# Side chain by side chain: a nanobody against a universal stress protein

A tryptophan, its broad indole ring extending from a β-strand, is the landmark of this site on a universal stress protein from Rhabdothermincola. Around it lie loops and helices that mix greasy and charged side chains. The binder was a 114-residue nanobody.

Target sequence: MNRVIVGVDGSDGSRAALRWAASEAERWGAPLVAVWAWEFSPLIVATNAPTEIEELSQAVAQRLRETLVEELGEDGADRVEAHVVEGTPVRALLDQAGADDLIVVGSRGYGGFKGALLGSVSQQVVHYAPCPVTVVRAAGR

Starting nanobody: DVQLQESGGGLVQAGGSLRLSCAASGSTDGILLRGWWRQAPGKEREFVARINYKGSIKLADSVKGRFTISIDSAENTLALQMNRLKPEDTAVYYCFAFRGRIYWGQGTQVTVSS

Co-folded model of the target and the binder:
Amino acid sequence: MNRVIVGVDGSDGSRAALRWAASEAERWGAPLVAVWAWEFSPLIVATNAPTEIEELSQAVAQRLRETLVEELGEDGADRVEAHVVEGTPVRALLDQAGADDLIVVGSRGYGGFKGALLGSVSQQVVHYAPCPVTVVRAAGR
Amino acid sequence: DVQLQESGGGLVQAGGSLRLSCAASGSTDGILLRGWWRQAPGKEREFVARINYKGSIKLADSVKGRFTISIDSAENTLALQMNRLKPEDTAVYYCFAFRGRIYWGQGTQVTVSS
């Protein structure tokens, strides 16, 4: 196992996935890579000036750092290789991963509806990943 | 996850006023944008107003001077004050929040009769 790669979006599901991925990375002595994809939605573009878009990008990066600290503590967060990537979560995760990696995602995080077994991100990652994928359910679910 | 709940919609005569509210349940930490879109029957969803995390406000041209967007800091609720309403303002109004992705409310109906 080369690296553990986890998708993070601030949701409860992604936070559970982050905690599981951190434990797994530690168990194997593998690096942990956290990826936060943010979508450049036409709705966001239409309602913000270019300088405001840049500020939003910086704010997303700060939010990723805060999420890592909240879940893993300062020392844990310092050991994570963190990436903010513009694009879809699926593309961001698949572009990051190689065959010797492990991808970790929450079961539902990015817009899934209640009652669905898996959200669209986890379904597509499982289908197309070049490596093993772990899908983590939120605690108590 | 954030759940958004709109309130304050209803029927009002042209020239009247309504105030919409949007309450968030769950954590609101890290919300970067909040605002309103609306959708009239048979039309695409249309931007109305938004306020960002620094307090910067943008309004659609069609509502400038009539609508005001604000955040109630005591209750951390988003508000849309709608004055001098026109029949053209009739729509379902949706609250949204952006925190890495967009979260939508269920919508509240506003009907402006002539």
């Amino acid at each position: 196992m080369n690296r553990v790669i986890v998708g993070v979006d601030g949701s409860d599901g992604s936070r559970a996935a982050l905690r599981w991925a951190a434990s797994e990375a530690e168990r194997w002595g593998a690096p942990l890579v956290a990826v936060w994809a943010w979508e450049f939605s036409p709705l966001i573009v239409a309602t913000n000036a270019p300088t405001e878009i840049e500020e939003l990008s910086q704010a997303v990066a700060q939010r990723l750092r805060e999420t890592l600290v909240e879940e893993l503590g300062e020392d844990g967060a310092d050991r994570v290789e963190a990436h903010v990537v513009e694009g879809t979560p699926v593309r961001a995760l698949l572009d990051q991963a190689g065959a010797d990696d492990l991808i970790v995602v929450g079961s539902r995080g990015y817009g899934g509806f209640k009652g669905a077994l898996l959200g669209s991100v986890s379904q597509q990652v499982v289908h197309y990943a070049p490596c093993p994928v772990t899908v983590v359910r939120a605690a108590g679910r | 996850d954030v759940q958004l709940q709109e309130s304050g919609g209803g029927l009002v005569q042209a020239g009247g006023s309504l105030r919409l509210s949007c309450a968030a349940s769950g954590s609101t930490d890290g919300i970067l944008l909040r605002g309103w879109w609306r959708q009239a029957p048979g039309k695409e969803r249309e931007f109305v107003a938004r306020i960002n995390y620094k307090g910067s406000i943008k309004l659609a041209d069609s509502v400038k001077g009539r609508f005001t967007i604000s955040i109630d800091s005591a209750e951390n609720t988003l508000a849309l004050q709608m004055n001098r309403l026109k029949p053209e303002d009739t729509a379902v109004y949706y609250c949204f929040a952006f925190r890495g992705r967009i979260y939508w409310g269920q919508g509240t109906q506003v009907t402006v009769s002539s």

Residues are numbered sequentially along each chain, without an antibody numbering scheme. Every structure here was computed, as was every verdict on binding, and nothing was measured. Each candidate carried one mutation in the nanobody and was compared with the working design, the best one up to that point.

## p.Lys58Asn

The mutation p.Lys58Asn, in CDR2, was expected to leave binding about as it was. Lys58 had rested against the target's Thr47, and the shorter asparagine hydrogen-bonded to that residue's backbone instead. The two contacts seemed a fair exchange, and the working design kept its lysine.

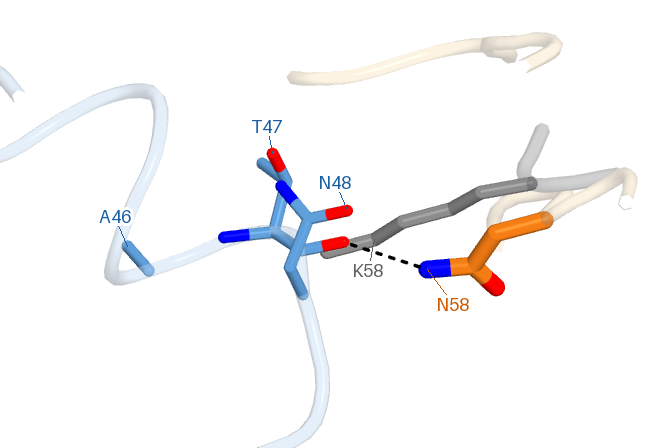
The p.Lys58Asn site beside target Ala46, Thr47 and Asn48, with the old side chain gray, the new one orange and target residues blue. In every panel, a dashed line is a polar contact in that particular model; only those that persist from model to model count as bonds in the text.

## p.Arg99Lys

With p.Arg99Lys in CDR3, the candidate was predicted to roughly match the working design. Arg99 had only grazed the target's Asp9, and lysine found no lasting partner. Elsewhere, the nanobody's Leu33 and Ile102 picked up target Ile44 and Ser41, respectively, while its Arg50 lost a hydrogen bond to the target's Thr47 backbone. The arginine stayed.

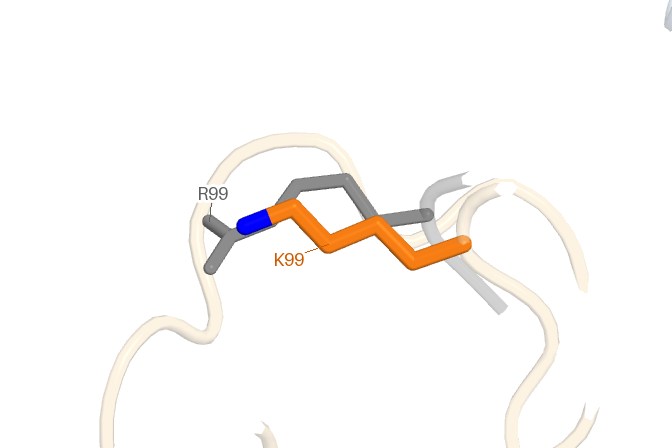
The p.Arg99Lys site, with no target residue near enough to draw.

## p.Lys58Ile

For p.Lys58Ile, predicted binding went down. Where lysine had leaned on target Thr47, there were no new contacts to inspect, because the complex could not be modelled reliably. Since asparagine had been tolerated, this position may prefer a polar tip or dislike branching next to the backbone. The mutation was dropped.

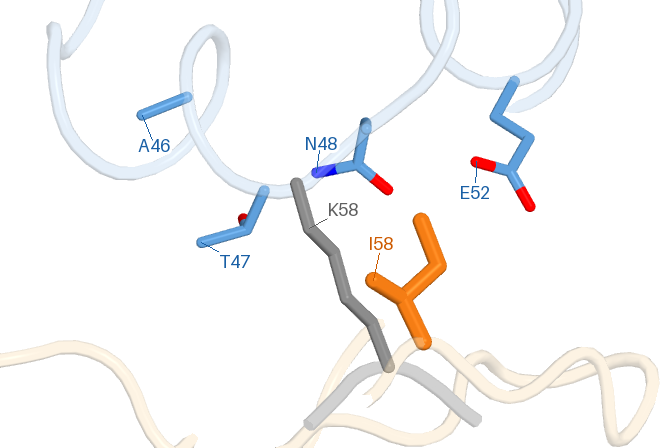
The p.Lys58Ile site with target Ala46, Thr47, Asn48 and Glu52.

## p.Arg50Ala

The computed effect of p.Arg50Ala on binding was detrimental. This CDR2 arginine had formed a salt bridge with target Glu52 and hydrogen bonds to Asn48 and the Thr47 backbone. Alanine's methyl group can do none of that, which probably explains why the candidate had no convincing docked arrangement. Arg50 remained.

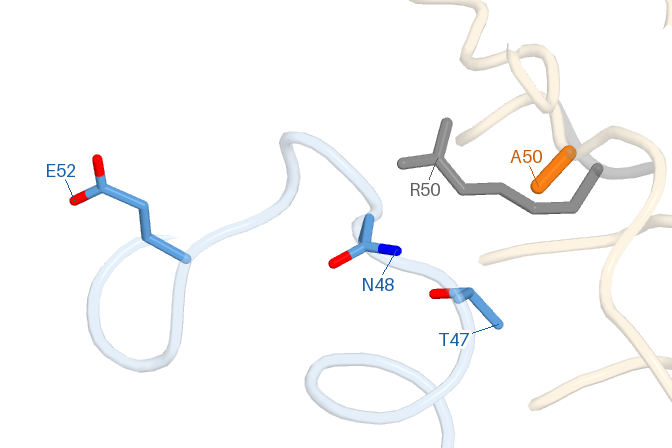
The p.Arg50Ala site with target Thr47, Asn48 and Glu52.

## p.Tyr53Arg

Also in CDR2, p.Tyr53Arg was expected to weaken binding. The tyrosine had lain against Leu56 on a target helix, and with arginine the model could not settle on a placement for the nanobody. A flexible, charged chain was plausibly a poor substitute for a ring over a leucine, and the tyrosine was retained.

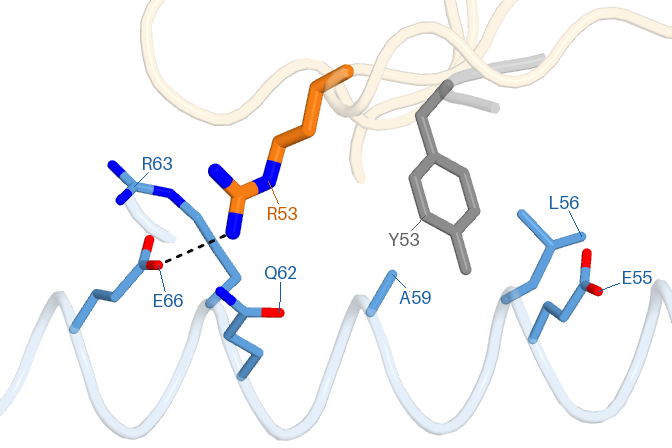
The p.Tyr53Arg site with target Glu55, Leu56, Ala59, Gln62, Arg63 and Glu66.

## p.Gly30Phe

With p.Gly30Phe in CDR1, the candidate was predicted to outperform the working design by a wide margin. Glycine, having no side chain, had merely brushed the target's Arg63. The phenyl ring nestled against target Trp36, Val60 and Arg63, apparently covering a largely hydrophobic patch between strand and helix that had gone unused.

The nanobody's Leu33 also reached target Ile44, and its Arg99 gained a hydrogen bond to the target's Asp9 backbone. This candidate became the working design.

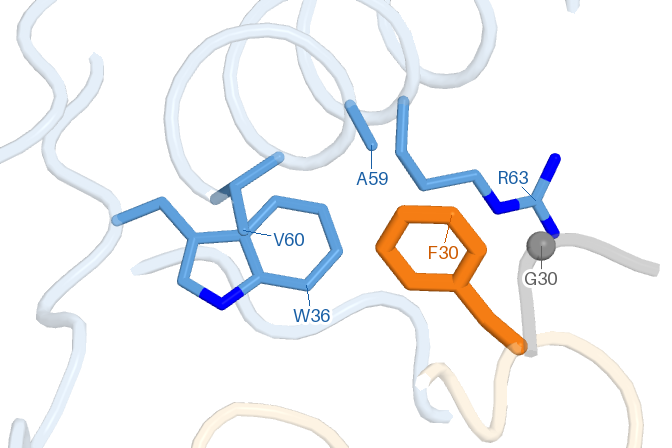
The p.Gly30Phe site with target Trp36, Ala59, Val60 and Arg63.

## p.Ile102Gln

For p.Ile102Gln in CDR3, modelled binding fell. Isoleucine had sat against the target's Leu43 and Ile44, and glutamine kept both contacts while adding a hydrogen bond to Ser41. CDR2 gained polar contacts with target Glu52 and Glu55, although the nanobody's Arg101 left target Glu39. The extra bonds may not have repaid the cost of holding an amide against greasy side chains. Ile102 stayed.

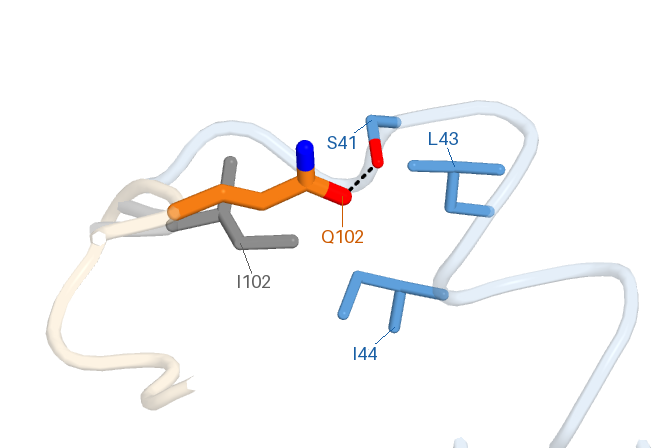
The p.Ile102Gln site with target Ser41, Leu43 and Ile44.

## p.Tyr53Phe

The predicted effect of p.Tyr53Phe was essentially neutral. In the working design, tyrosine now covered target Leu56 and Ala59. Phenylalanine covered both and touched Glu55, with which the nanobody's Lys54 formed a salt bridge. The ring therefore seemed to matter more than the hydroxyl, and the working design was unchanged.

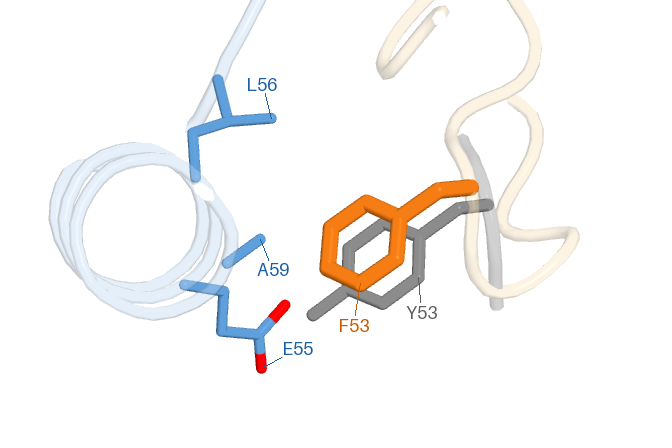
The p.Tyr53Phe site with target Glu55, Leu56 and Ala59.

## p.Phe98Leu

In CDR3, p.Phe98Leu was expected to reduce binding. Phe98 had spanned the target's Trp38, the landmark tryptophan, and Ile44, but leucine reached only Trp38. The nanobody's Leu32 and Leu33 also lost target Ala59 and Ile44, respectively. New contacts from its Phe96 and Ile102 apparently could not make up for a less well-filled hydrophobic center, and the mutation was set aside.

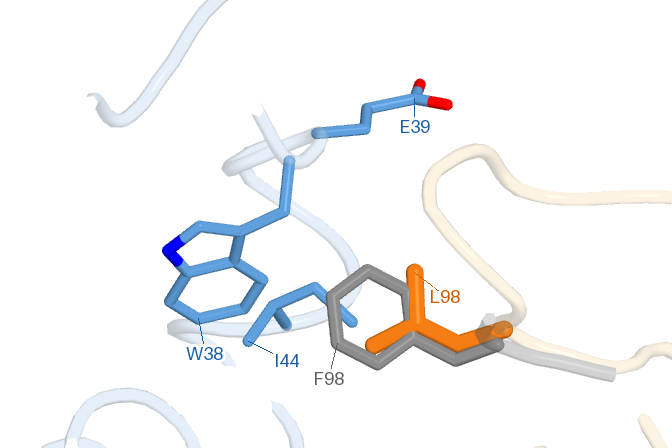
The p.Phe98Leu site with target Trp38, Glu39 and Ile44.

## p.Leu32Ile

Against a candidate carrying p.Leu32Ile in CDR1, the working design remained the better predicted binder. Leucine had touched target Leu56 and Ala59, whereas isoleucine touched Trp38 and Leu56. The nanobody's Leu33 lost target Leu56, while its Phe98 gained target Phe40. These isomers are similarly greasy, so shape was the likely issue: moving the branch seemed to loosen the loop's fit along the helix.

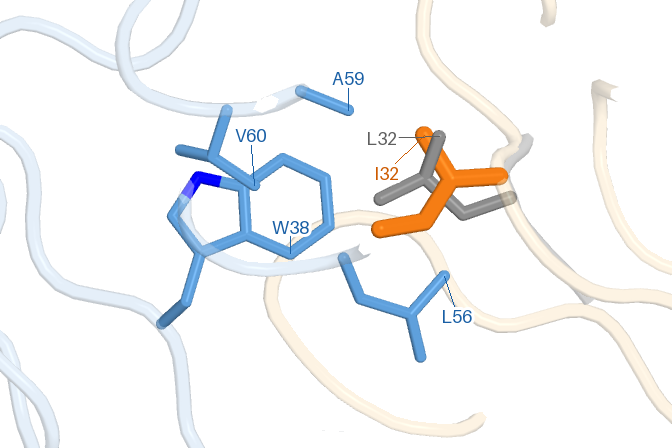
The p.Leu32Ile site with target Trp38, Leu56, Ala59 and Val60.

## p.Phe30Glu

For p.Phe30Glu, predicted binding dropped sharply. Glutamate stayed against the target's Arg63 and made a salt bridge with it, but gave up the ring's contacts with Trp36 and Val60. An exposed ion pair competes with water, and here it appeared to be worth much less than burying nonpolar surface. Phe30 was kept.

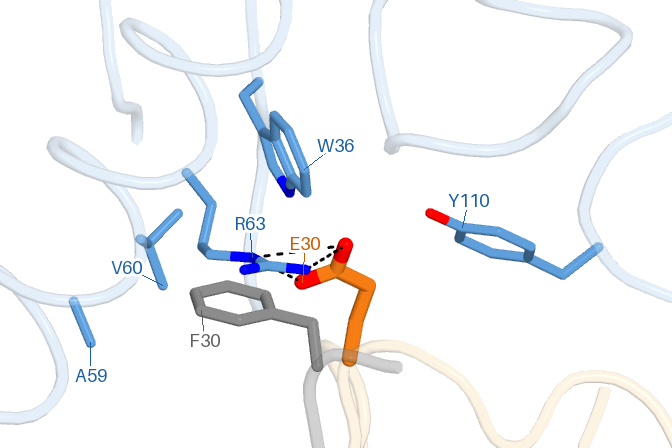
The p.Phe30Glu site with target Trp36, Ala59, Val60, Arg63 and Tyr110.

## p.Arg101Tyr

The modelled effect of p.Arg101Tyr, in CDR3, was unfavorable. Arginine had lain alongside target Glu39, and tyrosine touched Glu39, Pro89 and Tyr110, while the nanobody's Leu32 lost target Ala59. The contacts do not readily explain the decline, although removing a positive charge near a glutamate may have contributed. Arg101 stayed.

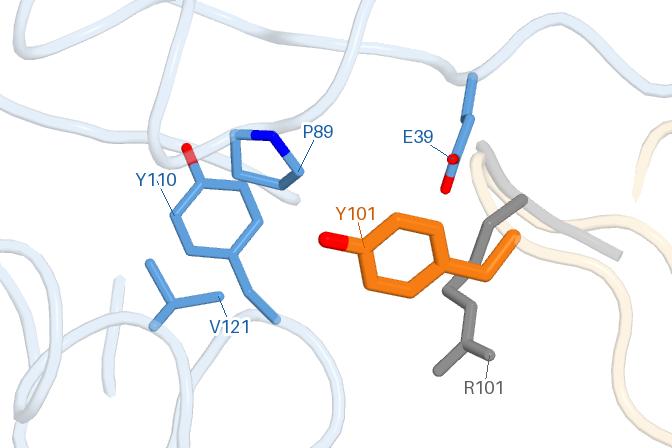
The p.Arg101Tyr site with target Glu39, Pro89, Tyr110 and Val121.

## p.Arg99Ser

The mutation p.Arg99Ser was expected to lower binding. Since the arrival of Phe30, Arg99 had been hydrogen-bonding to the target's Asp9 backbone, and serine, probably too short, made no stable contact. The nanobody's Arg101 also lost target Glu39, although CDR2 gained bonds to target Glu52 and Glu55. The earlier, neutral lysine swap had been made when arginine had little contact to lose. Serine was not adopted.

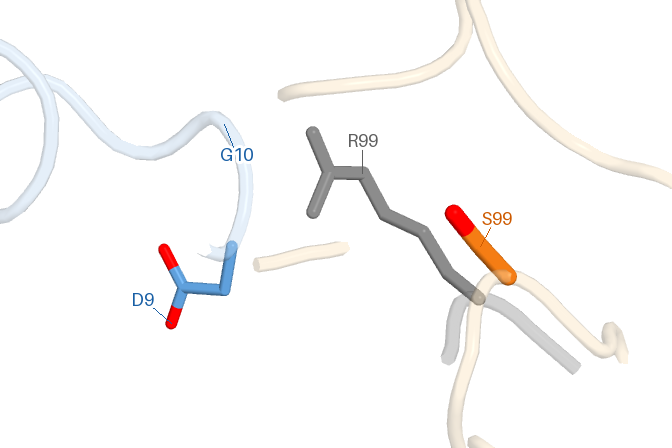
The p.Arg99Ser site with target Asp9 and Gly10.

## p.Tyr53Arg with Phe30 in place

When p.Tyr53Arg was made in the Phe30 background, the working design was by far the better predicted binder and was retained. Tyrosine's contacts with target Leu56 and Ala59 vanished, and arginine formed nothing durable, even with the target's Glu55 nearby. Together with the tolerated phenylalanine, this suggested that the helix face suited an aromatic ring.

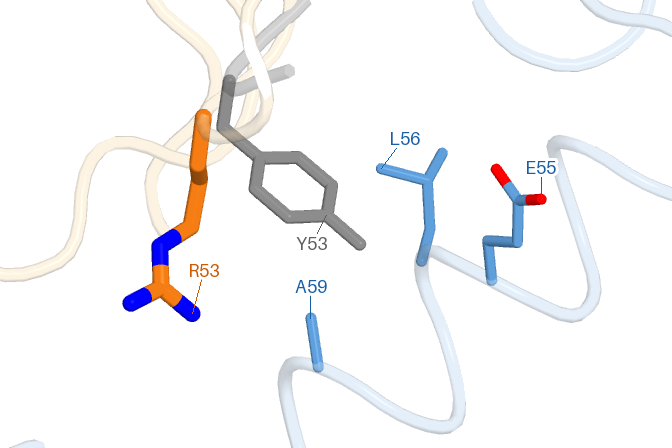
The p.Tyr53Arg site with target Glu55, Leu56 and Ala59.

## p.Phe98Ile

For p.Phe98Ile, computed binding fell steeply. The ring that had bridged target Trp38 and Ile44 was gone, and no trustworthy model of the complex emerged. Both aliphatic replacements had now fallen short, implying that the site needed phenylalanine's reach or flat face as well as its greasiness. Phe98 remained.

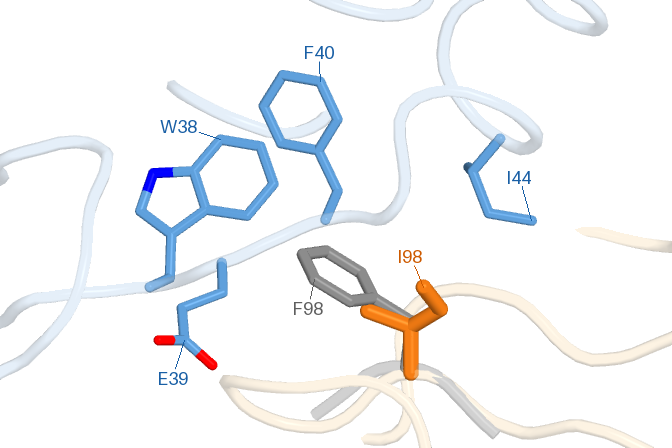
The p.Phe98Ile site with target Trp38, Glu39, Phe40 and Ile44.

## p.Ser27Gln

The predicted effect of p.Ser27Gln, in CDR1, was favorable. Serine had made no consistent contact, and the longer glutamine just reached Ser11 in a target loop. Extra reach at the rim may have helped, but so light a touch hardly explains the gain. The candidate became the working design.

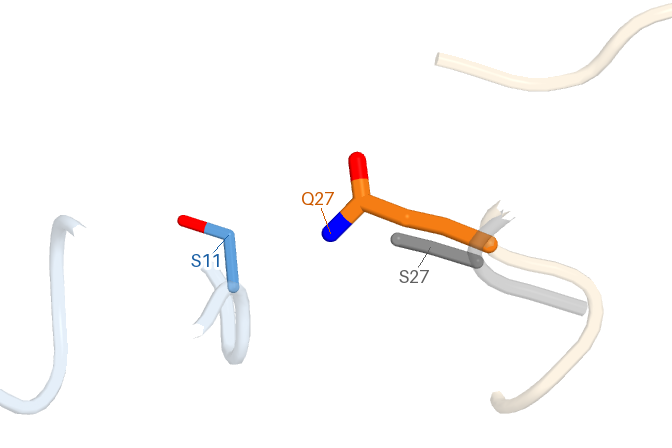
The p.Ser27Gln site with target Ser11.

## p.Arg50Lys

The mutation p.Arg50Lys was expected to weaken binding. Lysine preserved arginine's hydrogen bond to target Asn48 and its salt bridge with Glu52, and added a bond to the Thr47 backbone. However, the nanobody's Leu33 lost target Ile44 and Leu56, and its Tyr53 lost Leu56 too. Making those polar contacts with a shorter side chain may have shifted the nanobody at the expense of its hydrophobic fit. Arg50 was kept.

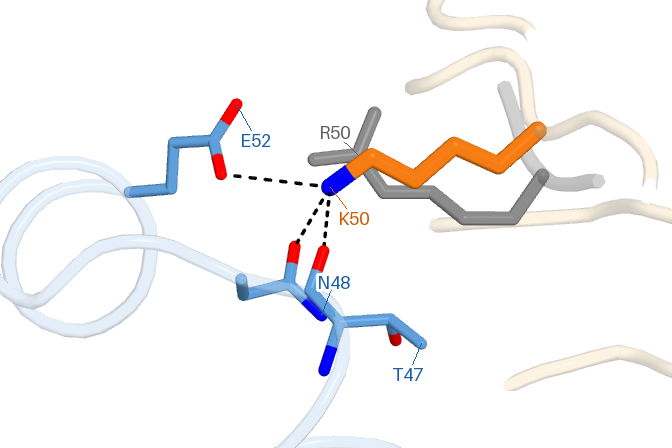
The p.Arg50Lys site with target Thr47, Asn48 and Glu52.

## p.Arg99Tyr

With p.Arg99Tyr, the candidate was predicted to outperform the working design, and it took over that role. Tyrosine hydrogen-bonded to the target's Asp9 backbone just as arginine had, so the contacts alone do not explain the gain. One possibility is that it offered the reach serine lacked, with less flexibility to surrender than arginine or lysine.

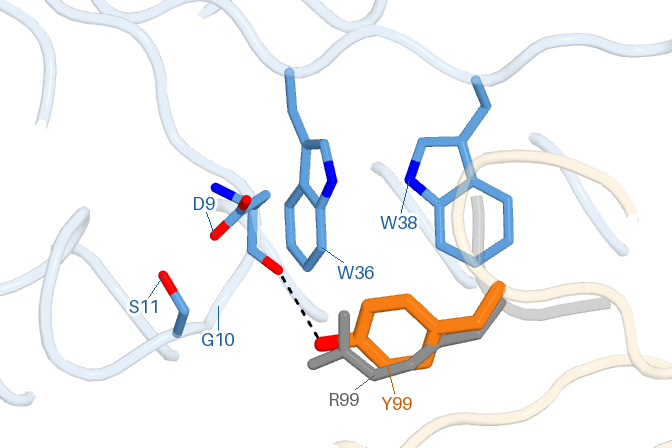
The p.Arg99Tyr site with target Asp9, Gly10, Ser11, Trp36 and Trp38.

## The final design

The best design overall combined p.Gly30Phe, p.Ser27Gln and p.Arg99Tyr. It was predicted to bind far better than the starting nanobody, and its interface was modelled with confidence.

Final nanobody: DVQLQESGGGLVQAGGSLRLSCAASGQTDFILLRGWWRQAPGKEREFVARINYKGSIKLADSVKGRFTISIDSAENTLALQMNRLKPEDTAVYYCFAFYGRIYWGQGTQVTVSS

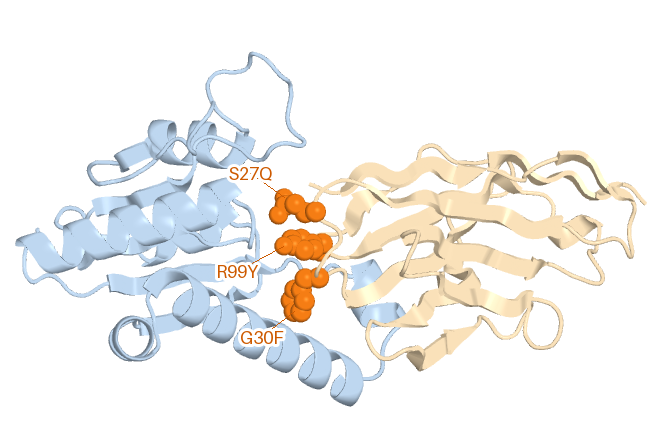
The whole final complex, with the target pale blue, the nanobody pale orange and the side chains that differ from the start as orange spheres.

## What this target wants

The predictions favored well-fitted hydrophobic coverage, especially by rings. Nanobody position 30 did best with phenylalanine against target Trp36, Val60 and Arg63, and position 98 with phenylalanine across Trp38 and Ile44. Position 53 accepted tyrosine or phenylalanine over target Leu56 and Ala59. The nanobody's Leu32 was preferred beside target Leu56, and its Ile102 against Leu43 and Ile44. Its Leu33 and framework Trp37, Phe47 and Trp104 added to the nonpolar contact but were never varied.

Among the polar positions, the models favored the nanobody's Arg50 facing target Asn48 and Glu52, Tyr99 reaching the Asp9 backbone, Gln27 near Ser11 and Arg101 beside Glu39. Position 58 tolerated lysine or asparagine next to target Thr47.

They disfavored charges in place of the rings at 30 and 53, aliphatic substitutes at 98, isoleucine at 32 or 58, an amide at 102, tyrosine at 101, and shorter side chains at 50 or serine at 99. Above all, they argued against trading hydrophobic fit for an extra hydrogen bond or salt bridge.